A lysine at the end of a helix stood out in the site that this antibody Fv covered on its target, a DUF4810 domain-containing protein from Caulobacteraceae. Every structure and outcome described here is a prediction from a structural model, unverified by experiment.

Target sequence: MIRKIASWGLVASAVLSLGACATPARFEWGGYEGALYTYVKKPDRRPGYRQTLETAIAKGRQTDRVAPGLLAELGYLYLEDGDTARAVPLFEEEMRRFPEAKPFMTNVIERAKAMTQTAEVKS

Starting antibody: VH: QVQLVQSGAEVKKPGASVKVSCKGSGYTFTDSFIHWVRQAPGQRLEWIGEIYTLLEITKYNQKFKGRVTLTVDISASTAYMELSSLRSEDTAVYYCARSEVGRGNDRFEIWGQGTLVTVSS VL: DVVMTQSPLSLPVTPGEPASISCRSSQSLLDDNGYNLLNWYLQKPGQSPQLLIYGASSRASGVPDRFSGSGSGTDFTLKISRVEAEDVGVYYCMQSLELPYTFGQGTKVEIK

Modelled complex:
Amino acid sequence: MIRKIASWGLVASAVLSLGACATPARFEWGGYEGALYTYVKKPDRRPGYRQTLETAIAKGRQTDRVAPGLLAELGYLYLEDGDTARAVPLFEEEMRRFPEAKPFMTNVIERAKAMTQTAEVKS
Amino acid sequence: QVQLVQSGAEVKKPGASVKVSCKGSGYTFTDSFIHWVRQAPGQRLEWIGEIYTLLEITKYNQKFKGRVTLTVDISASTAYMELSSLRSEDTAVYYCARSEVGRGNDRFEIWGQGTLVTVSS
Amino acid sequence: DVVMTQSPLSLPVTPGEPASISCRSSQSLLDDNGYNLLNWYLQKPGQSPQLLIYGASSRASGVPDRFSGSGSGTDFTLKISRVEAEDVGVYYCMQSLELPYTFGQGTKVEIK
Repeated sequence: MIRKIASWGLVASAVLSLGACATPARFEWGGYEGALYTYVKKPDRRPGYRQTLETAIAKGRQTDRVAPGLLAELGYLYLEDGDTARAVPLFEEEMRRFPEAKPFMTNVIERAKAMTQTAEVKS
Repeated sequence: QVQLVQSGAEVKKPGASVKVSCKGSGYTFTDSFIHWVRQAPGQRLEWIGEIYTLLEITKYNQKFKGRVTLTVDISASTAYMELSSLRSEDTAVYYCARSEVGRGNDRFEIWGQGTLVTVSS
Repeated sequence: DVVMTQSPLSLPVTPGEPASISCRSSQSLLDDNGYNLLNWYLQKPGQSPQLLIYGASSRASGVPDRFSGSGSGTDFTLKISRVEAEDVGVYYCMQSLELPYTFGQGTKVEIK
């Protein structure tokens, strides 16, 4: 009985531990660090950086292991493109997954919406 | 005004370590690379390494591999260079310099005043 | 590592006269977009280096227009059209194409 319950707990714990343990694969980073470094050195590599973020986020969503900050980073790319409609949901998902980011993300969302309202008034 | 202010001169014995600080002001600290460059007396400038301050990504000149560590304290807007196992040939003025992210050509627009490190036996 | 070679290493000048400094790299400094990743710095006596020219030919902010840069690929030139007393110091070229970034030996410009 104890061994059978422990076996199920080990399987469930192994699945959950892939997202929670201190092992190297805590989060799906998908080559983020290298892609960001390349982008900040070579701004014309922006499409490759976006693709790296999108791929890492998609993979992390499937495993519930989206790395902290990736959704916000992708949201900033859309915000820089003037696409608030795509940016805000990404910021909202960031703060849902990482509640510690909520004060910061709430401020970012407020500023992004204010930029959209300012553009509508001037147009 | 944008500036980098470094810690004061140091005198060290061979085998010791030195940690030089570089405090930035007048700009967004996390929009930067901080580079470290040294100049031995009468010699050319020599690039030691860089740190991307936002994510603390480091790159080092292979010449210094294993002896240099670059770090930052973002809340203090300060970068640090630690050089260990000092030798007499490490006697030099050590500079920090800032380049802005996203410019496509890494260029050192702002320099610290330099820190003289003297290694003598 | 990319080797940067400057000439001359010492350049005595008369105020008001032109000066020219050569920098040569051991490989092309053209990036994928055709830009030359070559920068020039001046280190005045007792001072930190200061950026003069970036991208081979673009003047940094606040740099007088008597300074100009030219060249492409492996051969670059810094020119001072009329040398002033405040221009004395050591001039360095630096490549920023690949790590480690490397500097030339320096050219000491001084009033004769």

Numbering is sequential along each chain. The lysine, target K41, formed salt bridges with heavy E50 and D106 and a hydrogen bond with light Y101. Beside it, target L36, Y37 and V40 offered a hydrophobic surface to the heavy-chain loops. Each trial was compared with the best design up to that point, called the parent sequence.

The first trial combined R to T at heavy position 103 with E to D at heavy position 109, both in CDR-H3. The arginine had grazed target V40 and P43, while the glutamate had no lasting contact. The pair was predicted to be advantageous and entered the parent sequence. Neither new residue held on to the target, so the contacts did not explain the gain, and neither replacement could be credited alone.

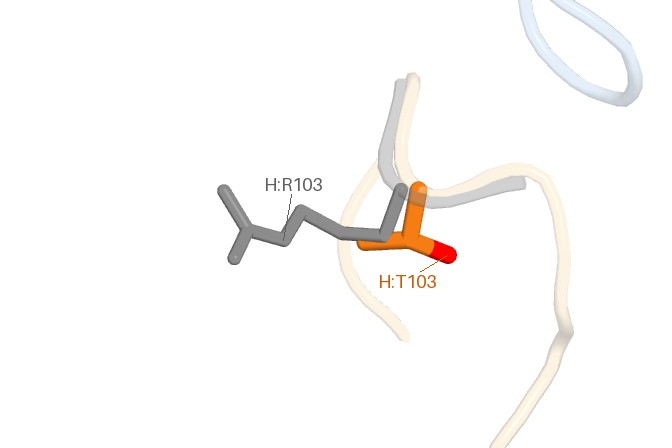
R to T at heavy position 103, with the old side chain in gray overlaid on the new in orange; target residues, blue in other close-ups, were too distant to draw. Throughout, dashed lines are the polar contacts of just the one model drawn; the discussion ignores those that don't recur across predictions.

Next came K to I at heavy position 59, where the CDR-H2 lysine lay against target Y37. Predicted binding was weaker, and lysine stayed. Isoleucine only brushed the ring, probably because its shorter, branched chain lacked the reach.

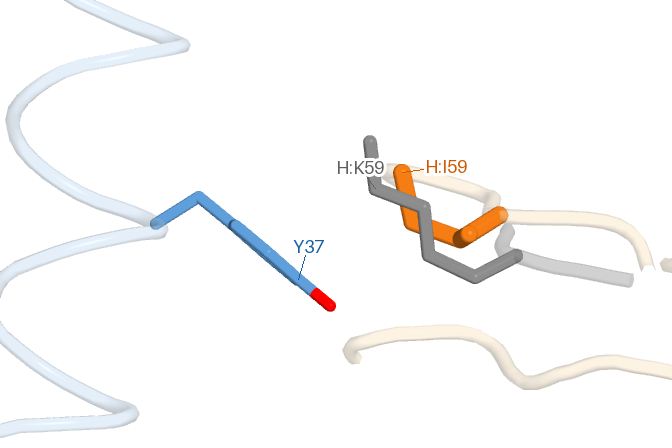
K to I at heavy position 59, beside target Y37.

The third trial changed V to I at heavy position 101, a CDR-H3 residue then resting on target W8 and V40. The replacement was predicted to be tolerated, without benefit, and was not kept. Isoleucine retained only the V40 contact, and its extra carbon apparently added nothing overall.

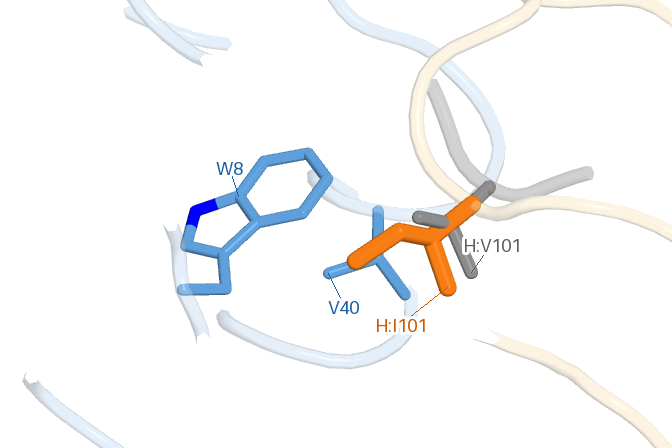
V to I at heavy position 101, with target W8 and V40.

Further along that loop, G to A at heavy position 104 altered a residue that skimmed target K41 and P43. The calculation strongly disfavored it, and glycine remained. The variant could not be placed reliably on the target. The loop may have needed a backbone shape that only glycine adopts easily, or lacked room for a methyl group.

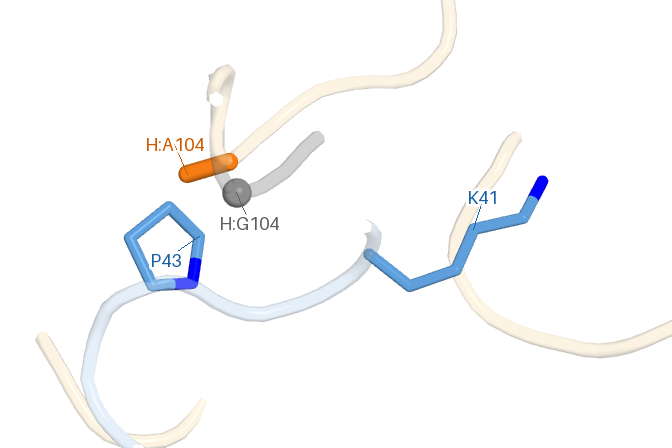
G to A at heavy position 104, near target K41 and P43.

The fifth trial changed L to K at heavy position 55, where the CDR-H2 leucine leaned on target L36. The variant was predicted to bind more tightly and became the parent sequence. Lysine kept that contact, reached target L16, hydrogen-bonded to the backbone of target A12 and formed a salt bridge with target E73. Its hydrocarbon stem plausibly stood in for leucine while its charged tip found polar partners. Elsewhere, heavy E50 settled against target Y37, and heavy G104 gained a backbone-to-backbone hydrogen bond with target K41.

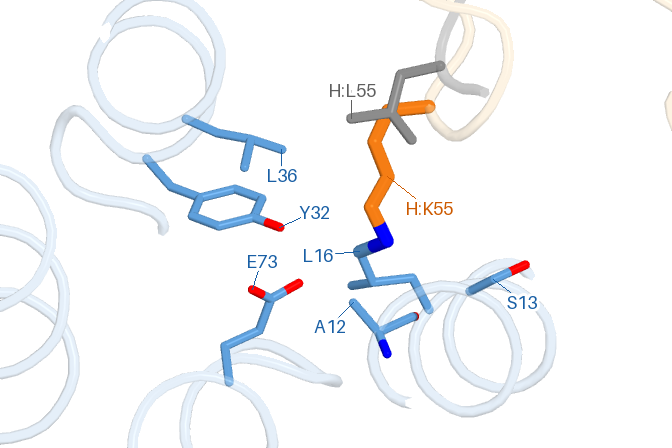
L to K at heavy position 55, among target A12, L16, L36 and E73.

The sixth trial paired D to Y at heavy position 106 with Y to D at light position 101. Both old residues had engaged target K41, the aspartate by a salt bridge and the tyrosine by a hydrogen bond. The exchange was predicted to be highly damaging and was dropped. Heavy Y106 merely grazed target K41 and K42, and light D101 found no stable partner. Heavy N105 picked up contacts with K41, while heavy G104 lost its bond. Offering the lysine the same groups from different places apparently did not suffice.

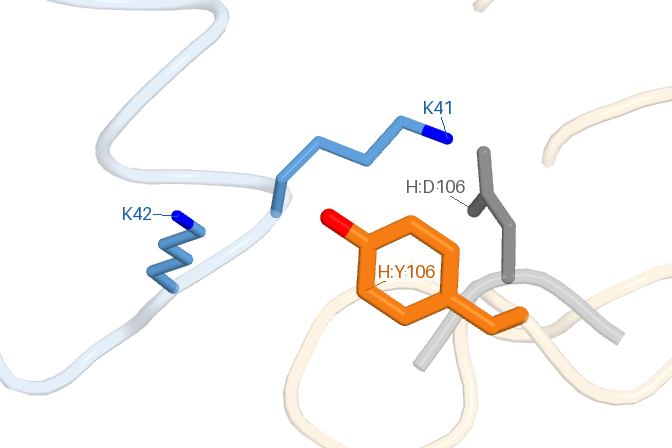
D to Y at heavy position 106, with target K41 and K42.

Back in CDR-H2, I to R at heavy position 57 replaced a side chain lying across target E33 and Y37. Predicted binding was much weaker, so isoleucine was retained. No dependable complex emerged. Although arginine could in principle pair with E33, this spot probably suited a compact nonpolar residue.

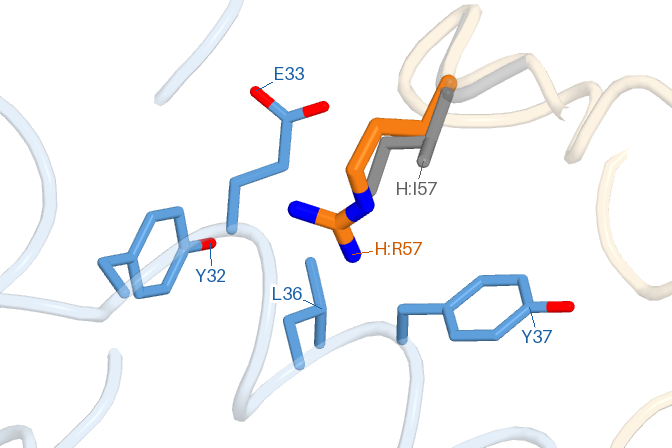
I to R at heavy position 57, overlaid on the parent complex with target Y32, E33, L36 and Y37.

The eighth trial changed L to W at light position 99, in CDR-L3, where leucine just reached target Y37. The variant was predicted to bind far more weakly and was set aside. Tryptophan did press against Y37, as did heavy Y52, but heavy E50 lost its packing there and heavy K55 lost its salt bridge. The large ring may have disturbed neighbors that already fitted well.

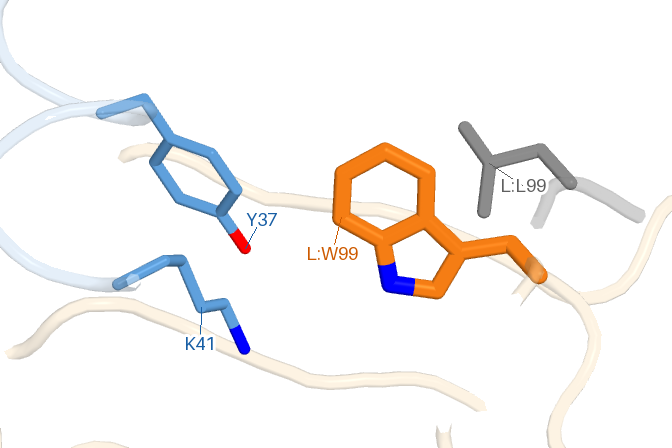
L to W at light position 99, beside target Y37 and K41.

G to L at heavy position 102 added a side chain to a CDR-H3 residue whose backbone hydrogen-bonded to that of target V40. It was disfavored by the calculation and not adopted. Leucine preserved the bond and met target Y39, V40 and P43, but the antibody shifted. Heavy G104 lost its bond to target K41, heavy D106 its packing there and heavy K55 its salt bridge, although heavy N105 gained contacts with K41. The rearrangement likely cost more than leucine supplied.

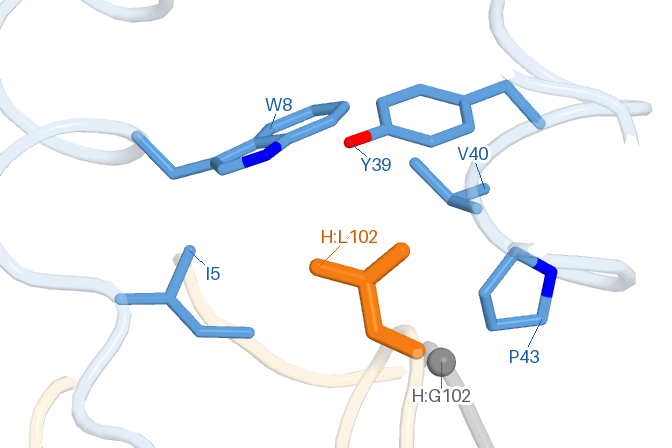
G to L at heavy position 102, with target residues including Y39, V40 and P43.

The tenth trial made the D to Y replacement at heavy position 106 alone, removing the aspartate that lay against target K41 and paired with its charge. This was predicted to be severely damaging, and aspartate stayed. The model gave no trustworthy binding arrangement. Losing the charge pair, adding bulk, or both could have been responsible.

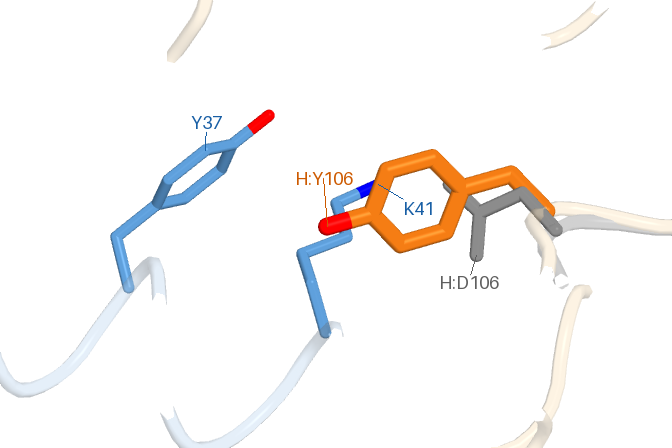
D to Y at heavy position 106, overlaid on the parent complex with target Y37 and K41.

V to I at heavy position 101 then recurred, with heavy K55 now present and the valine contacting only target V40. Predicted binding was essentially unchanged, and valine remained. Isoleucine covered the same residue, suggesting that either branched side chain could serve.

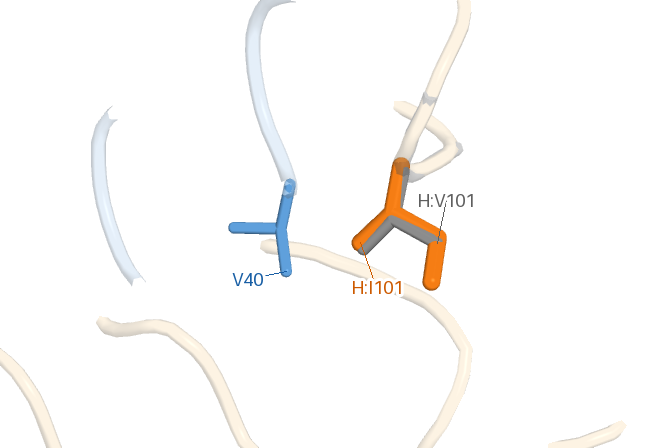
V to I at heavy position 101, against target V40.

The twelfth trial joined I to Y at heavy position 57 with N to W at heavy position 105. The isoleucine had covered target E33 and Y37, whereas the CDR-H3 asparagine had no consistent contact. The pair was heavily disfavored by the calculation and discarded. No convincing complex was found. Crowding by the rings was plausible, but their effects could not be separated.

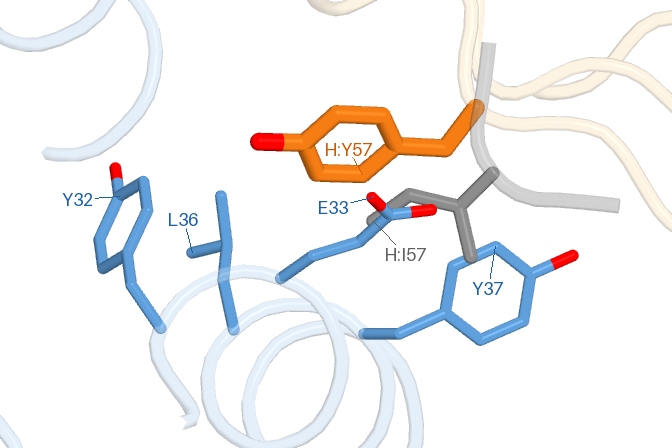
I to Y at heavy position 57, near target Y32, E33, L36 and Y37.

G to F at heavy position 102 revisited the glycine bonded to the backbone of target V40. Predicted binding was stronger, and phenylalanine joined the parent sequence. Like leucine, it kept the bond and lay against target Y39, V40 and P43, but here heavy G104 and D106 maintained their hold on target K41. A flat ring may have fitted this surface with less disturbance than a branched chain.

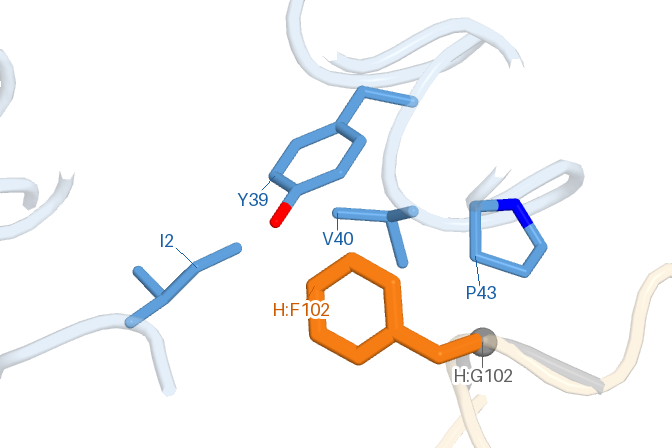
G to F at heavy position 102, with the earlier antibody overlaid on the new complex near target I2, Y39, V40 and P43.

In CDR-L1, N to R at light position 33 replaced a hydrogen-bond partner of target D44, in the loop after the helix. The change was predicted to be neutral and was not carried forward. Arginine rested against D44 without a salt bridge, while light D32 came close to that same negative charge, perhaps cancelling any benefit.

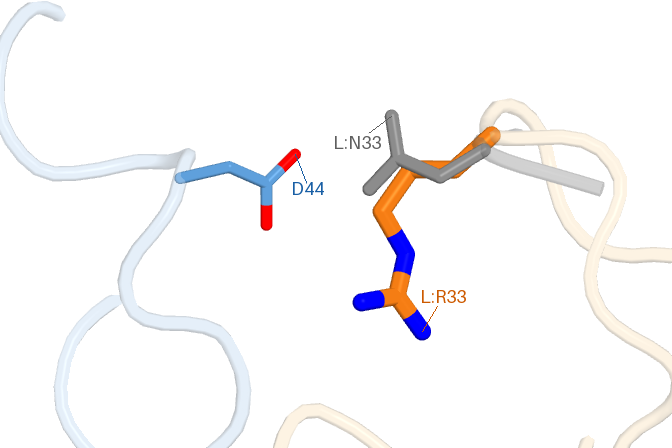
N to R at light position 33, beside target D44.

The fifteenth trial changed E to S at heavy position 56, a CDR-H2 residue with no persistent target contact. It was predicted to be tolerated but no better, so glutamate stayed. Serine also remained clear of the target, which likely explained the indifference.

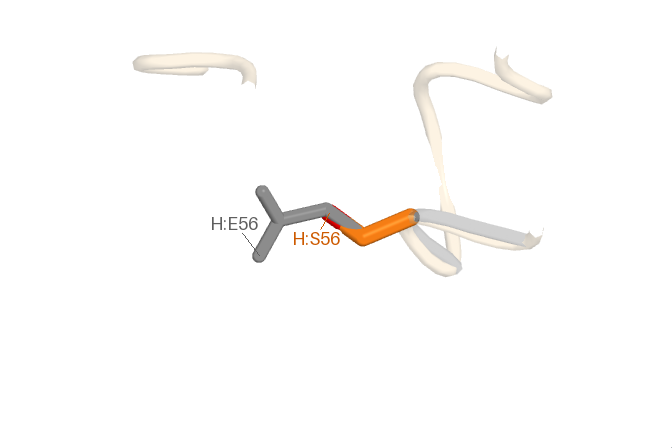
E to S at heavy position 56, old overlaid on new, with no target residue near enough to draw.

F to Q at heavy position 33 replaced the CDR-H1 ring that spanned target Y37, V40 and K41. The variant was predicted to bind much more weakly and was rejected. Its placement on the target was uncertain. A flexible polar side chain probably could not substitute for a broad nonpolar face at the center of the site.

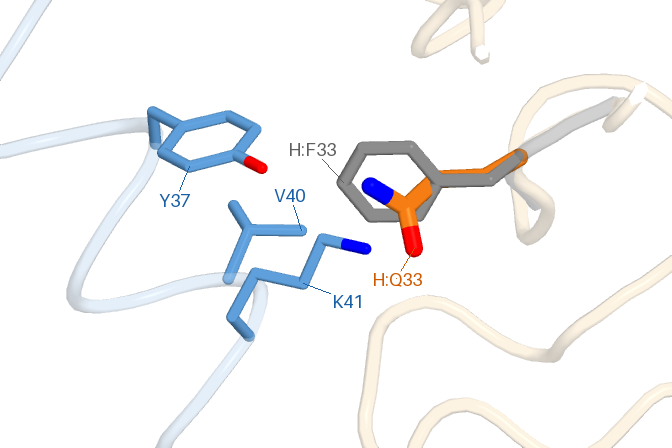
F to Q at heavy position 33, overlaid on the parent complex with target Y37, V40 and K41.

The best design overall came from the thirteenth trial and carried heavy K55, F102, T103 and D109. Its predicted binding was far stronger than that of the starting antibody.

Final antibody: VH: QVQLVQSGAEVKKPGASVKVSCKGSGYTFTDSFIHWVRQAPGQRLEWIGEIYTLKEITKYNQKFKGRVTLTVDISASTAYMELSSLRSEDTAVYYCARSEVFTGNDRFDIWGQGTLVTVSS VL: DVVMTQSPLSLPVTPGEPASISCRSSQSLLDDNGYNLLNWYLQKPGQSPQLLIYGASSRASGVPDRFSGSGSGTDFTLKISRVEAEDVGVYYCMQSLELPYTFGQGTKVEIK

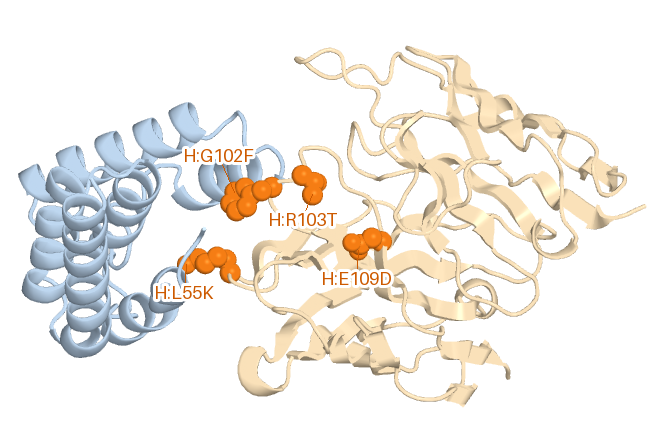
The final complex, with the target in pale blue, the antibody in pale orange and the side chains that differed from the start as orange spheres.

The predictions favored a binder that surrounded target K41 with acids at heavy positions 50 and 106, tyrosine at light position 101 and a glycine backbone at heavy position 104. Over the adjoining hydrophobic surface, they favored aromatic rings at heavy positions 33 and 102, isoleucine at 57, valine or isoleucine at 101, and long lysine chains at 55 and 59. Heavy K55 retained only its contact with target L36 in the final model, so its polar bonds were less certain. Heavy Y52 also covered the helix, while light D32 and N33 supplied polar partners for target R45 and D44.

The calculation disfavored rearranging the groups around target K41, enlarging heavy positions 57 or 104 or light position 99, and exchanging the central ring at heavy position 33 for a polar chain. It also disfavored branched aliphatic replacements at heavy positions 59 and 102. Added contact appeared to help only when the existing hold on target Y37 and K41 survived.